# Varying a nanobody against a PIN domain protein

The target is a PIN domain-containing protein from Bifidobacteriaceae.

Target sequence: MLSVFLDANVIYSITLTDVLLTLAEHDLFLPLWSPNVLQEAQEAASRTLPDAAQQAFRKRLIMMDQAFPESSIHVEESEWSQFDLPDPDDRHVLAAAAQGKADALATRNIKDFPQKLLDSFSIQVITPDDLLCVLLRRNPEATASAIRELIDSRHRPPINIPDFAKRLERSGATQFAAAIAHIRQPLGNHSYFDQ

Starting nanobody, numbered sequentially along the chain: EVQLVESGGGLVQPGGSLRLSCAASGFIIDIQVMSWVRQAPGKGLEWIGRIIPNGATYYNPSLESLVTISRDNSKNTLYLQMNSLRAEDTATYYCARNAPIDPPVTDLDMDYWGQGTTVTVSS

Backbone model:
């Protein structure tokens, strides 16, 4: 099972994280993070969201840790101060991914993690879009079923597959959005409200 | 350690088919962009095609009808199926891992290369 460390810029995206953690709940991959990347995501939310939404985001991060108790990797500052990355503020990410023995590091900014450097830790840099496409290709029916369950669980407001795909596109998951647009709905675009 | 090892080359008759294999170690093949490249005797590198993480393939237009790229995740192996081979398809065939540049600057942006396997098409 593929283990993937999630960078803060992935965790900050509610849409990407909803999909990724739904797939993780179905044992399609093992997600990893650290307290440091959760804190970075919370700091990004504090700059962009109203106070009520910031509180909801903080609660969401706590619930992620509770749902995936083995996913949190703790590292000390002394463990990353020696790394030579383009951005020193990304050193804790590599340290946590390496300590967690992640197969891959998912980030929206692959330039910050030079692949030849990460090869020495046996870690492959991947975009969240490419990751989602890999997971879909490895387990097409299970991934499609999990996405349907996620979409069907949305009630405020309800969402259909085409609109969810648009949210994925806006989150940068362009290839995955196109792929899931071919997932058939049981009765077209019928809403649960027609019950 | 990243390694790529090609196999399956050899002598084949014109009109024949051949499948090349590339065994990868030190990384997971299906979460990377992978390419096939060839070099005919006395000529430069010619890009054949690539496969990307989502499974889509892209080919050199001049070769598209002759080749198919696939992979097997359980064996961590990349394949090149070649059909209707001609004498001009005689070359050393390399598999390569593309540099993780999105989008690629050139079709030959590779960070690791195999040693190559030789295909000879002889009538």
């Amino acid at each position: 099972m593929l283990s993937v460390f999630l960078d803060a810029n992935v965790i900050y995206s509610i849409t990407l994280t909803d999909v990724l953690l739904t797939l993780a709940e179905h044992d399609l991959f093992l997600p990893l993070w650290s307290p440091n990347v959760l804190q970075e995501a919370q700091e990004a939310a504090s700059r962009t969201l109203p106070d009520a939404a910031q509180q909801a985001f903080r609660k969401r991060l706590i619930m992620m840790d509770q749902a995936f108790p083995e996913s949190s990797i703790h590292v000390e500052e002394s463990e990353w101060s020696q790394f030579d990355l383009p951005d020193p503020d990304d050193r804790h990410v590599l340290a946590a991914a390496a300590q967690g023995k992640a197969d891959a590091l998912a980030t929206r900014n692959i330039k910050d993690f030079p692949q030849k450097l990460l090869d020495s830790f046996s870690i492959q840099v991947i975009t969240p879009d490419d990751l989602l496409c890999v997971l879909l290709r490895r387990n097409p029916e299970a991934t499609a079923s999990a996405i349907r369950e996620l979409i069907d669980s949305r009630h405020r407001p309800p969402i259909n597959i085409p609109d969810f795909a648009k949210r994925l596109e806006r989150s940068g998951a362009t290839q995955f959005a196109a792929a899931i647009a071919h997932i058939r709905q049981p009765l077209g675009n019928h809403s649960y409200f027609d019950q | 350690e990243v390694q790529l090892v090609e196999s399956g080359g050899g002598l084949v008759q014109p009109g024949g088919s051949l499948r090349l294999s590339c065994a990868a170690s030190g990384f997971i093949i299906d979460i990377q962009v992978m390419s096939w490249v060839r070099q005919a005797p006395g000529k430069g590198l010619e890009w054949i095609g690539r496969i990307i993480p989502n499974g889509a393939t892209y080919y050199n237009p001049s070769l598209e009808s002759l080749v198919t790229i696939s992979r097997d995740n359980s064996k961590n192996t990349l394949y090149l199926q070649m059909n209707s081979l001609r004498a001009e398809d005689t070359a050393t065939y390399y598999c390569a891992r593309n540099a993780p540049i999105d989008p690629p600057v050139t079709d030959l942006d590779m960070d690791y290369w195999g040693q190559g396997t030789t295909v000879t098409v002889s009538s």

Every structure and binding outcome here is a computed prediction rather than a measurement.

## 1. R97I

Does the R97I variant outperform the starting design, our first template, in binding the target?

Result: No, it is predicted to bind far worse. In the template, Arg97 in the binder's CDR3 loop forms a salt bridge with Asp119 on a target helix. Isoleucine has no charge to offer that aspartate, and the variant cannot be placed reliably on the target. The charge pair is probably an anchor, and Arg97 stays.

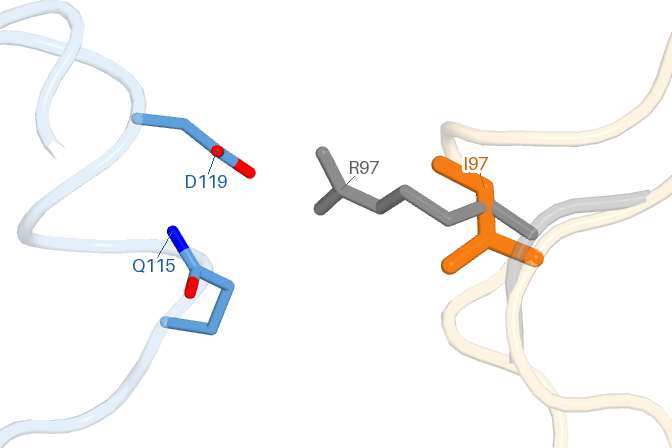
R97I laid onto the template's pose, with the old side chain in gray, the new one in orange, and target Gln115 and Asp119 in blue. Throughout, dashed lines are the polar contacts of just the one model drawn; only those that persist from model to model count as bonds in the text.

## 2. I31L

Is the I31L variant going to bind the target worse?

Result: No, it is predicted to bind better. In CDR1, Ile31 nestles against target Leu2, Gln124, Ile126 and Val134, a largely hydrophobic patch, and leucine keeps the same partners. Next door, binder Gln32 gains a hydrogen bond to target Gln115.

Leucine is the same size as isoleucine but branches farther from the backbone, which may let the loop settle more comfortably. This variant becomes the template.

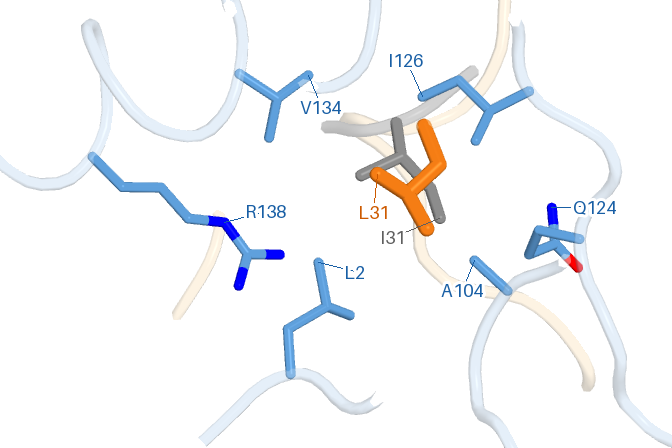
I31L among target Leu2, Gln124, Ile126 and Val134.

## 3. A99P, I101T and T106P

How do A99P, I101T and T106P together affect complex formation?

Result: Complex formation is predicted to be favored. None of these CDR3 positions has a lasting contact with the target beforehand, and afterward only Thr101 grazes target Ile110. So light a touch hardly explains the gain. The prolines may stiffen the loop in a useful shape, but no single change can take the credit. All three carry forward.

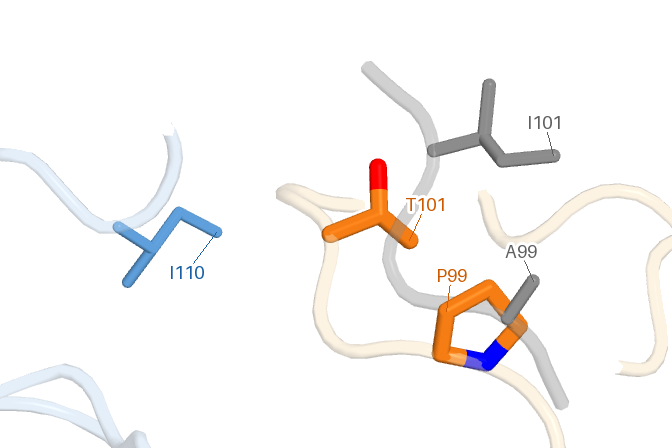
I101T and A99P with target Ile110, the old binder laid onto the new pose.

## 4. N54S

Is N54S bad news for binding?

Result: It is neither good nor bad, with predicted binding about the same. Asn54 in CDR2 rests against target Cys133 and hydrogen-bonds to target Gln175. Serine does both jobs too, which suggests that either small polar side chain can serve here. The template keeps Asn54.

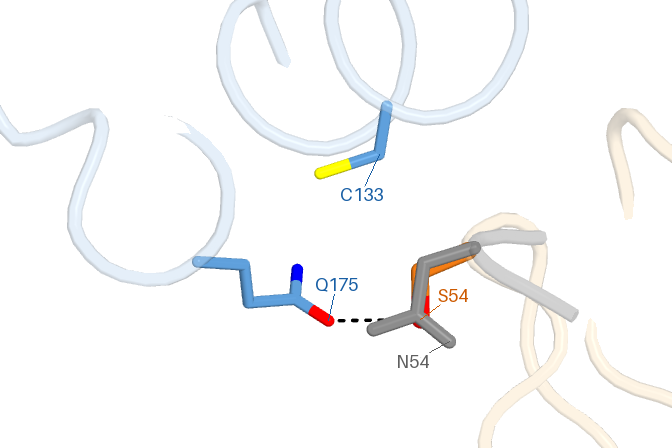
N54S beside target Cys133 and Gln175.

## 5. P103G

Which direction does binding move with P103G?

Result: Predicted binding moves sharply upward. The contacts do not say why, since neither proline nor glycine at this CDR3 position stays in touch with the target. Glycine allows backbone angles that proline forbids, so it may relieve strain or help the rest of the loop meet the surface. Gly103 joins the template.

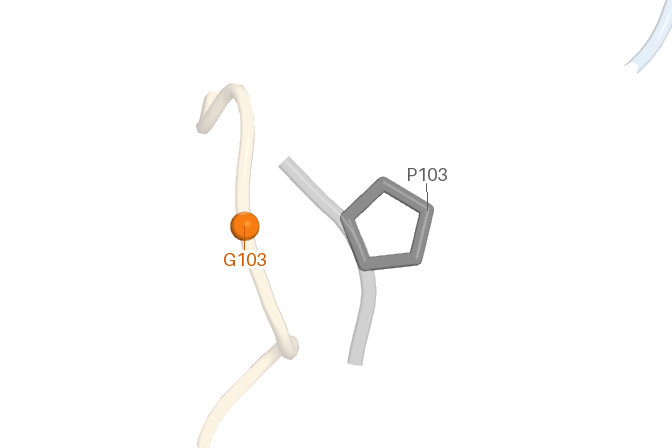
P103G in the binder, with no target residue near enough to be drawn.

## 6. Q32D

What does Q32D do to binding?

Result: It greatly weakens predicted binding. In the current template, Gln32 in CDR1 only brushes target Gln115 and Gln124, yet with aspartate no dependable complex emerges. Aspartate is shorter, negatively charged and unable to donate a side-chain hydrogen bond, any of which might matter beside those glutamines. Gln32 stays.

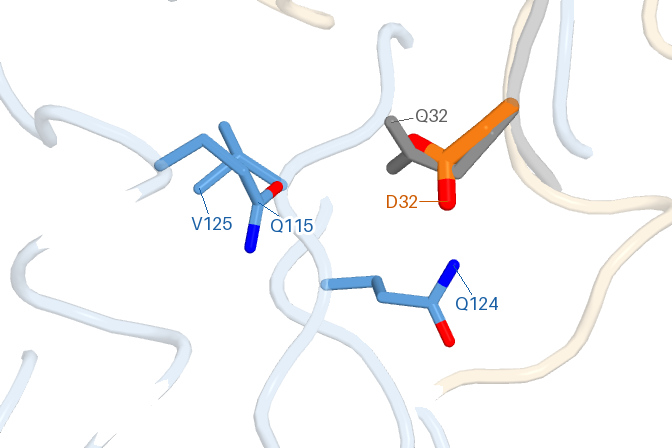
Q32D laid onto the template's pose, near target Gln115, Gln124 and Val125.

## 7. L31H, N54R and Y112E

Does a variant with L31H, N54R and Y112E outperform the template?

Result: No, its predicted binding falls far short. In the template, binder Leu31 sits on the hydrophobic patch, Asn54 meets target Cys133 and Gln175, and Tyr112 in CDR3 lies against target Lys116. The variant's position is too uncertain to assign new contacts.

A polar histidine on the patch, a bulky arginine in place of asparagine or the loss of the tyrosine ring could each be responsible. None of the changes is kept.

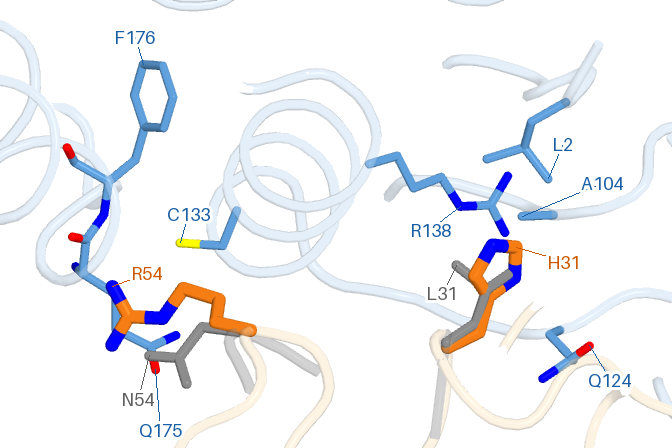
L31H and N54R laid onto the template's pose, with target Leu2, Gln124, Cys133 and Gln175.

## 8. P53W

Is the P53W variant going to bind the target worse?

Result: Yes, it is predicted to bind much worse. Pro53 in CDR2 leans on target Asp130. Tryptophan keeps that contact, adds a hydrogen bond to the same aspartate and reaches target Val134. Meanwhile, binder Leu31 loses its contact with target Ile126.

The large ring may be nudging CDR1 off its patch, at a cost that outweighs the local gains. Pro53 stays.

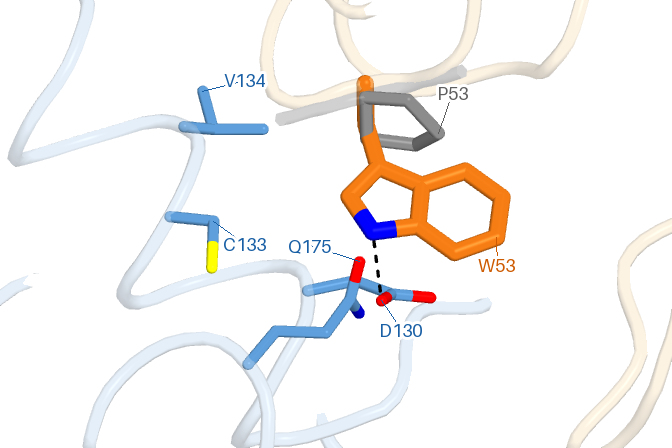
P53W with target Asp130, Cys133, Val134 and Gln175.

## 9. Q32Y

What should we expect of complex formation with Q32Y?

Result: It is predicted to be strongly disfavored. Where binder Gln32 only skims target Gln115 and Gln124, tyrosine presses against both and hydrogen-bonds to Gln115. Binder Ile28 also gains packing against target Gln124.

These added contacts do not explain the loss. With both a small acid and a large aromatic faring badly, the position may need something close to glutamine in size and polarity. The template is unchanged.

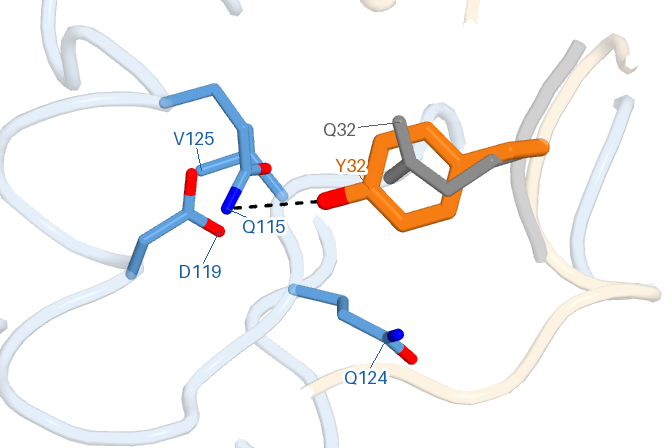
Q32Y with target Gln115, Asp119, Gln124 and Val125.

## 10. D30N, L31K and P100L

Are D30N, L31K and P100L together bad news for binding?

Result: Yes, very bad news for predicted binding. In the template, Asp30 in CDR1 forms a salt bridge with target Arg138, Leu31 covers the hydrophobic patch, and Pro100 in CDR3 sits against target Gln115. The variant finds no convincing way to dock.

Asparagine removes the bridge's negative charge, lysine brings a charge to a greasy surface, and leucine loosens the backbone at position 100. Any of these could contribute, and all three are dropped.

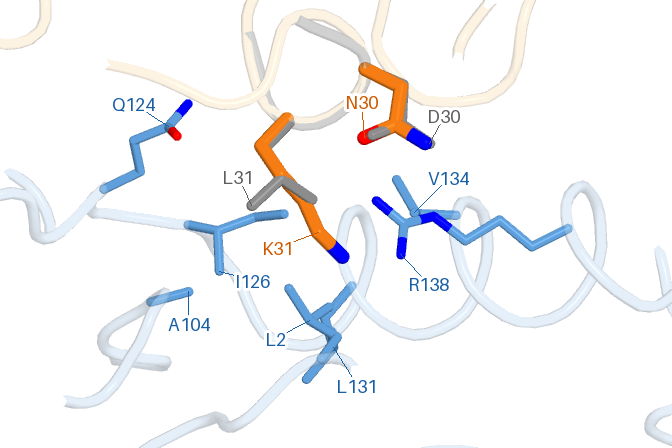
L31K and D30N laid onto the template's pose, with target Leu2, Ile126, Val134 and Arg138.

## 11. I52N

Which way does binding move with I52N?

Result: Predicted binding stays roughly flat. Ile52 in CDR2 makes only glancing contact with target Gln175, and asparagine has no persistent partner. That light touch apparently contributes little. The template keeps Ile52.

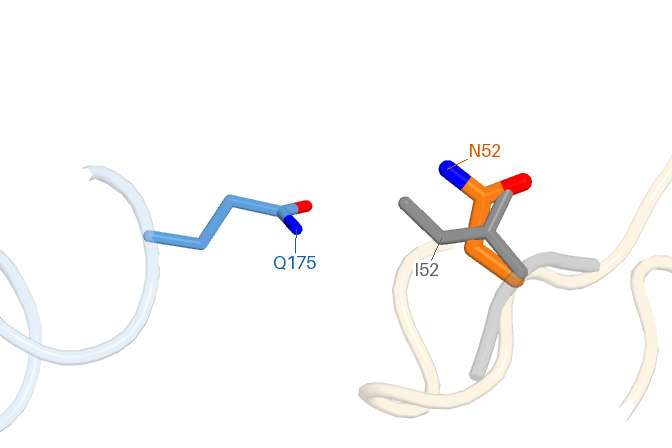
I52N near target Gln175.

## 12. I52Q

What does I52Q do to binding?

Result: Nothing notable, as predicted binding holds steady. Glutamine just reaches target Gln175, much as isoleucine does. One hydrophobic and two polar side chains fare alike here, suggesting that binder position 52 lies on a tolerant edge of the interface. Ile52 again stays.

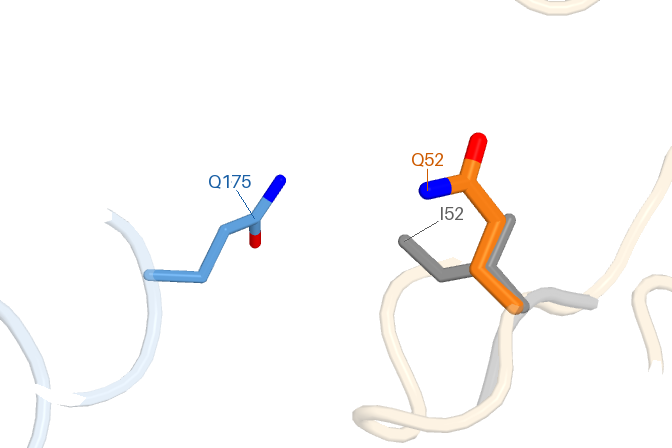
I52Q near target Gln175.

## 13. N54S, A56S and P99A

Is it fair to say that a variant with N54S, A56S and P99A outperforms the template?

Result: No, it is predicted to underperform by a wide margin. Binder Ser54 still meets target Cys133, but this time the hydrogen bond to target Gln175 is gone. Positions 56 in CDR2 and 99 in CDR3 have no sustained target contact before or after.

N54S alone makes little difference in variant 4, on an earlier template, so the other changes or the combination may be at fault. Losing Pro99 could relax CDR3, though nothing isolates that effect. The template stands.

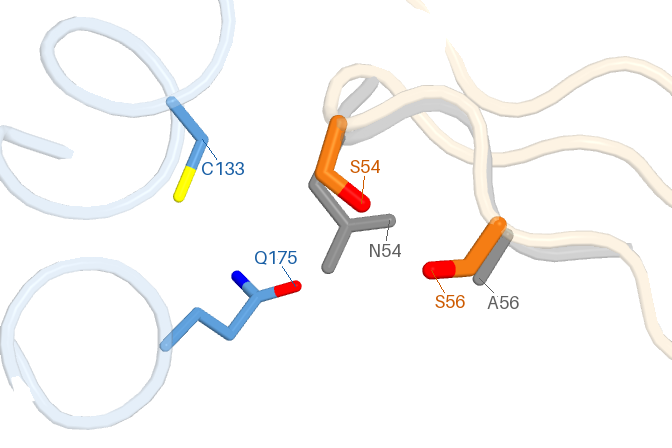
N54S and A56S with target Cys133 and Gln175.

## 14. L31V

Will the L31V variant bind the target worse?

Result: Yes, it is expected to bind far worse. Binder Leu31 spans target Leu2, Gln124, Ile126 and Val134, whereas the valine variant has no trustworthy placement. Valine is hydrophobic too, but shorter than leucine or isoleucine, so the patch seems to require reach as well as greasiness. Leu31 stays.

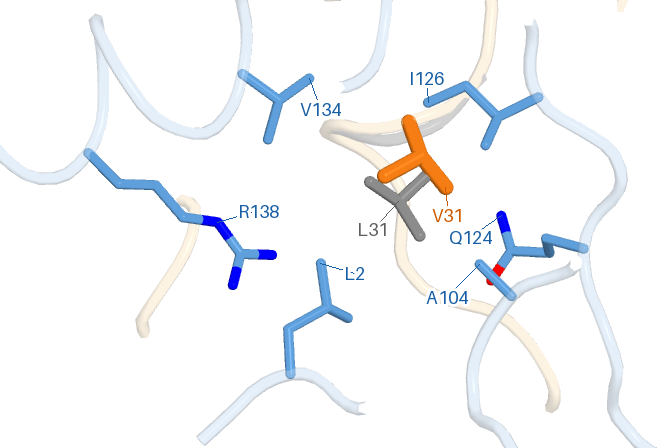
L31V laid onto the template's pose, among target Leu2, Gln124, Ile126 and Val134.

## 15. I28R, D30N and R97Y

How does complex formation respond to I28R, D30N and R97Y?

Result: It is predicted to be heavily disfavored. In the template, Ile28 in CDR1 lies against target Asp103 and makes a backbone hydrogen bond to target Gln124. Binder Asp30 and Arg97 pair with target Arg138 and Asp119, respectively. The variant yields no clear bound arrangement.

Removing both salt bridges is a plausible cause, consistent with R97I, although the arginine at position 28 may also play a part. None of these changes is kept.

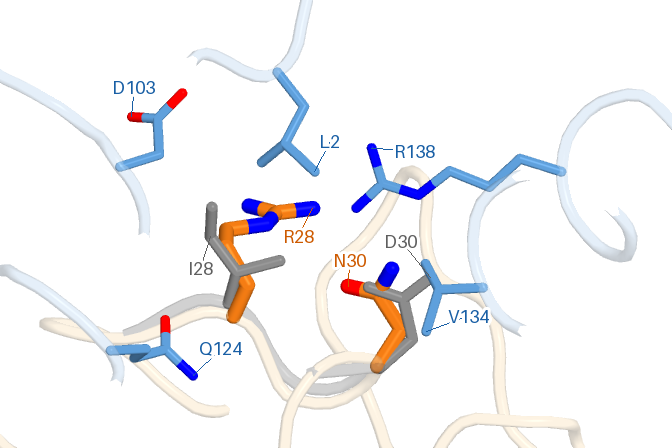
I28R and D30N laid onto the template's pose, with target Asp103, Gln124 and Arg138.

## The final design

The best design overall is variant 5, which carries I31L, A99P, I101T, P103G and T106P. It is predicted to bind far better than the start, and its interface is modelled with confidence.

Final sequence: EVQLVESGGGLVQPGGSLRLSCAASGFIIDLQVMSWVRQAPGKGLEWIGRIIPNGATYYNPSLESLVTISRDNSKNTLYLQMNSLRAEDTATYYCARNPPTDGPVPDLDMDYWGQGTTVTVSS

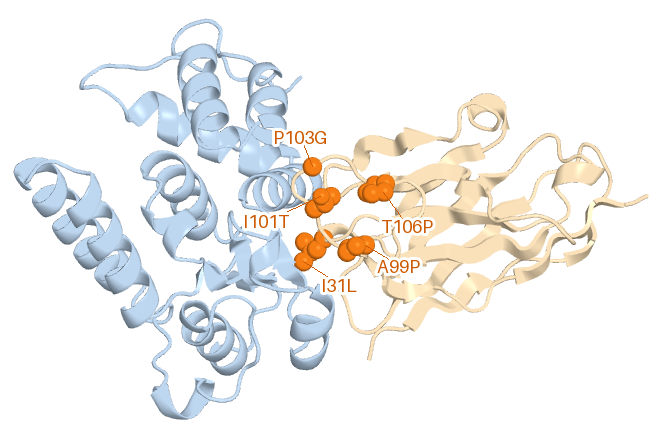
The whole final complex, with the target in pale blue, the binder in pale orange and the side chains that differ from the start as orange spheres.

## What this target wants from a binder

The predictions favor leucine at binder position 31, on the patch formed by target Leu2, Gln124, Ile126 and Val134, and a positively charged Arg97 opposite target Asp119. The best design also pairs binder Asp30 with target Arg138, though that bridge is never tested alone.

Around these, the predictions favor glutamine at binder position 32, a compact proline at 53 and a small polar residue at 54 that can hydrogen-bond to target Gln175. Binder Val2, Phe27, Ile28 and Pro100 add packing, while Asp111 and Tyr112 lie against target Lys116. Position 52 accepts both alternatives tried. Binder Arg71 remains near target Arg137, a possible repulsion that no variant probes.

In CDR3, the predictions favor Gly103 and, as a group, Pro99, Thr101 and Pro106. These scarcely touch the target, so they probably act through the shape of the loop.

The predictions argue against shortening the binder's Leu31, removing the charge of Arg97, or putting aspartate at 32. They also disfavor tyrosine at 32 and tryptophan at 53, where the large rings add contacts yet leave predicted binding much weaker.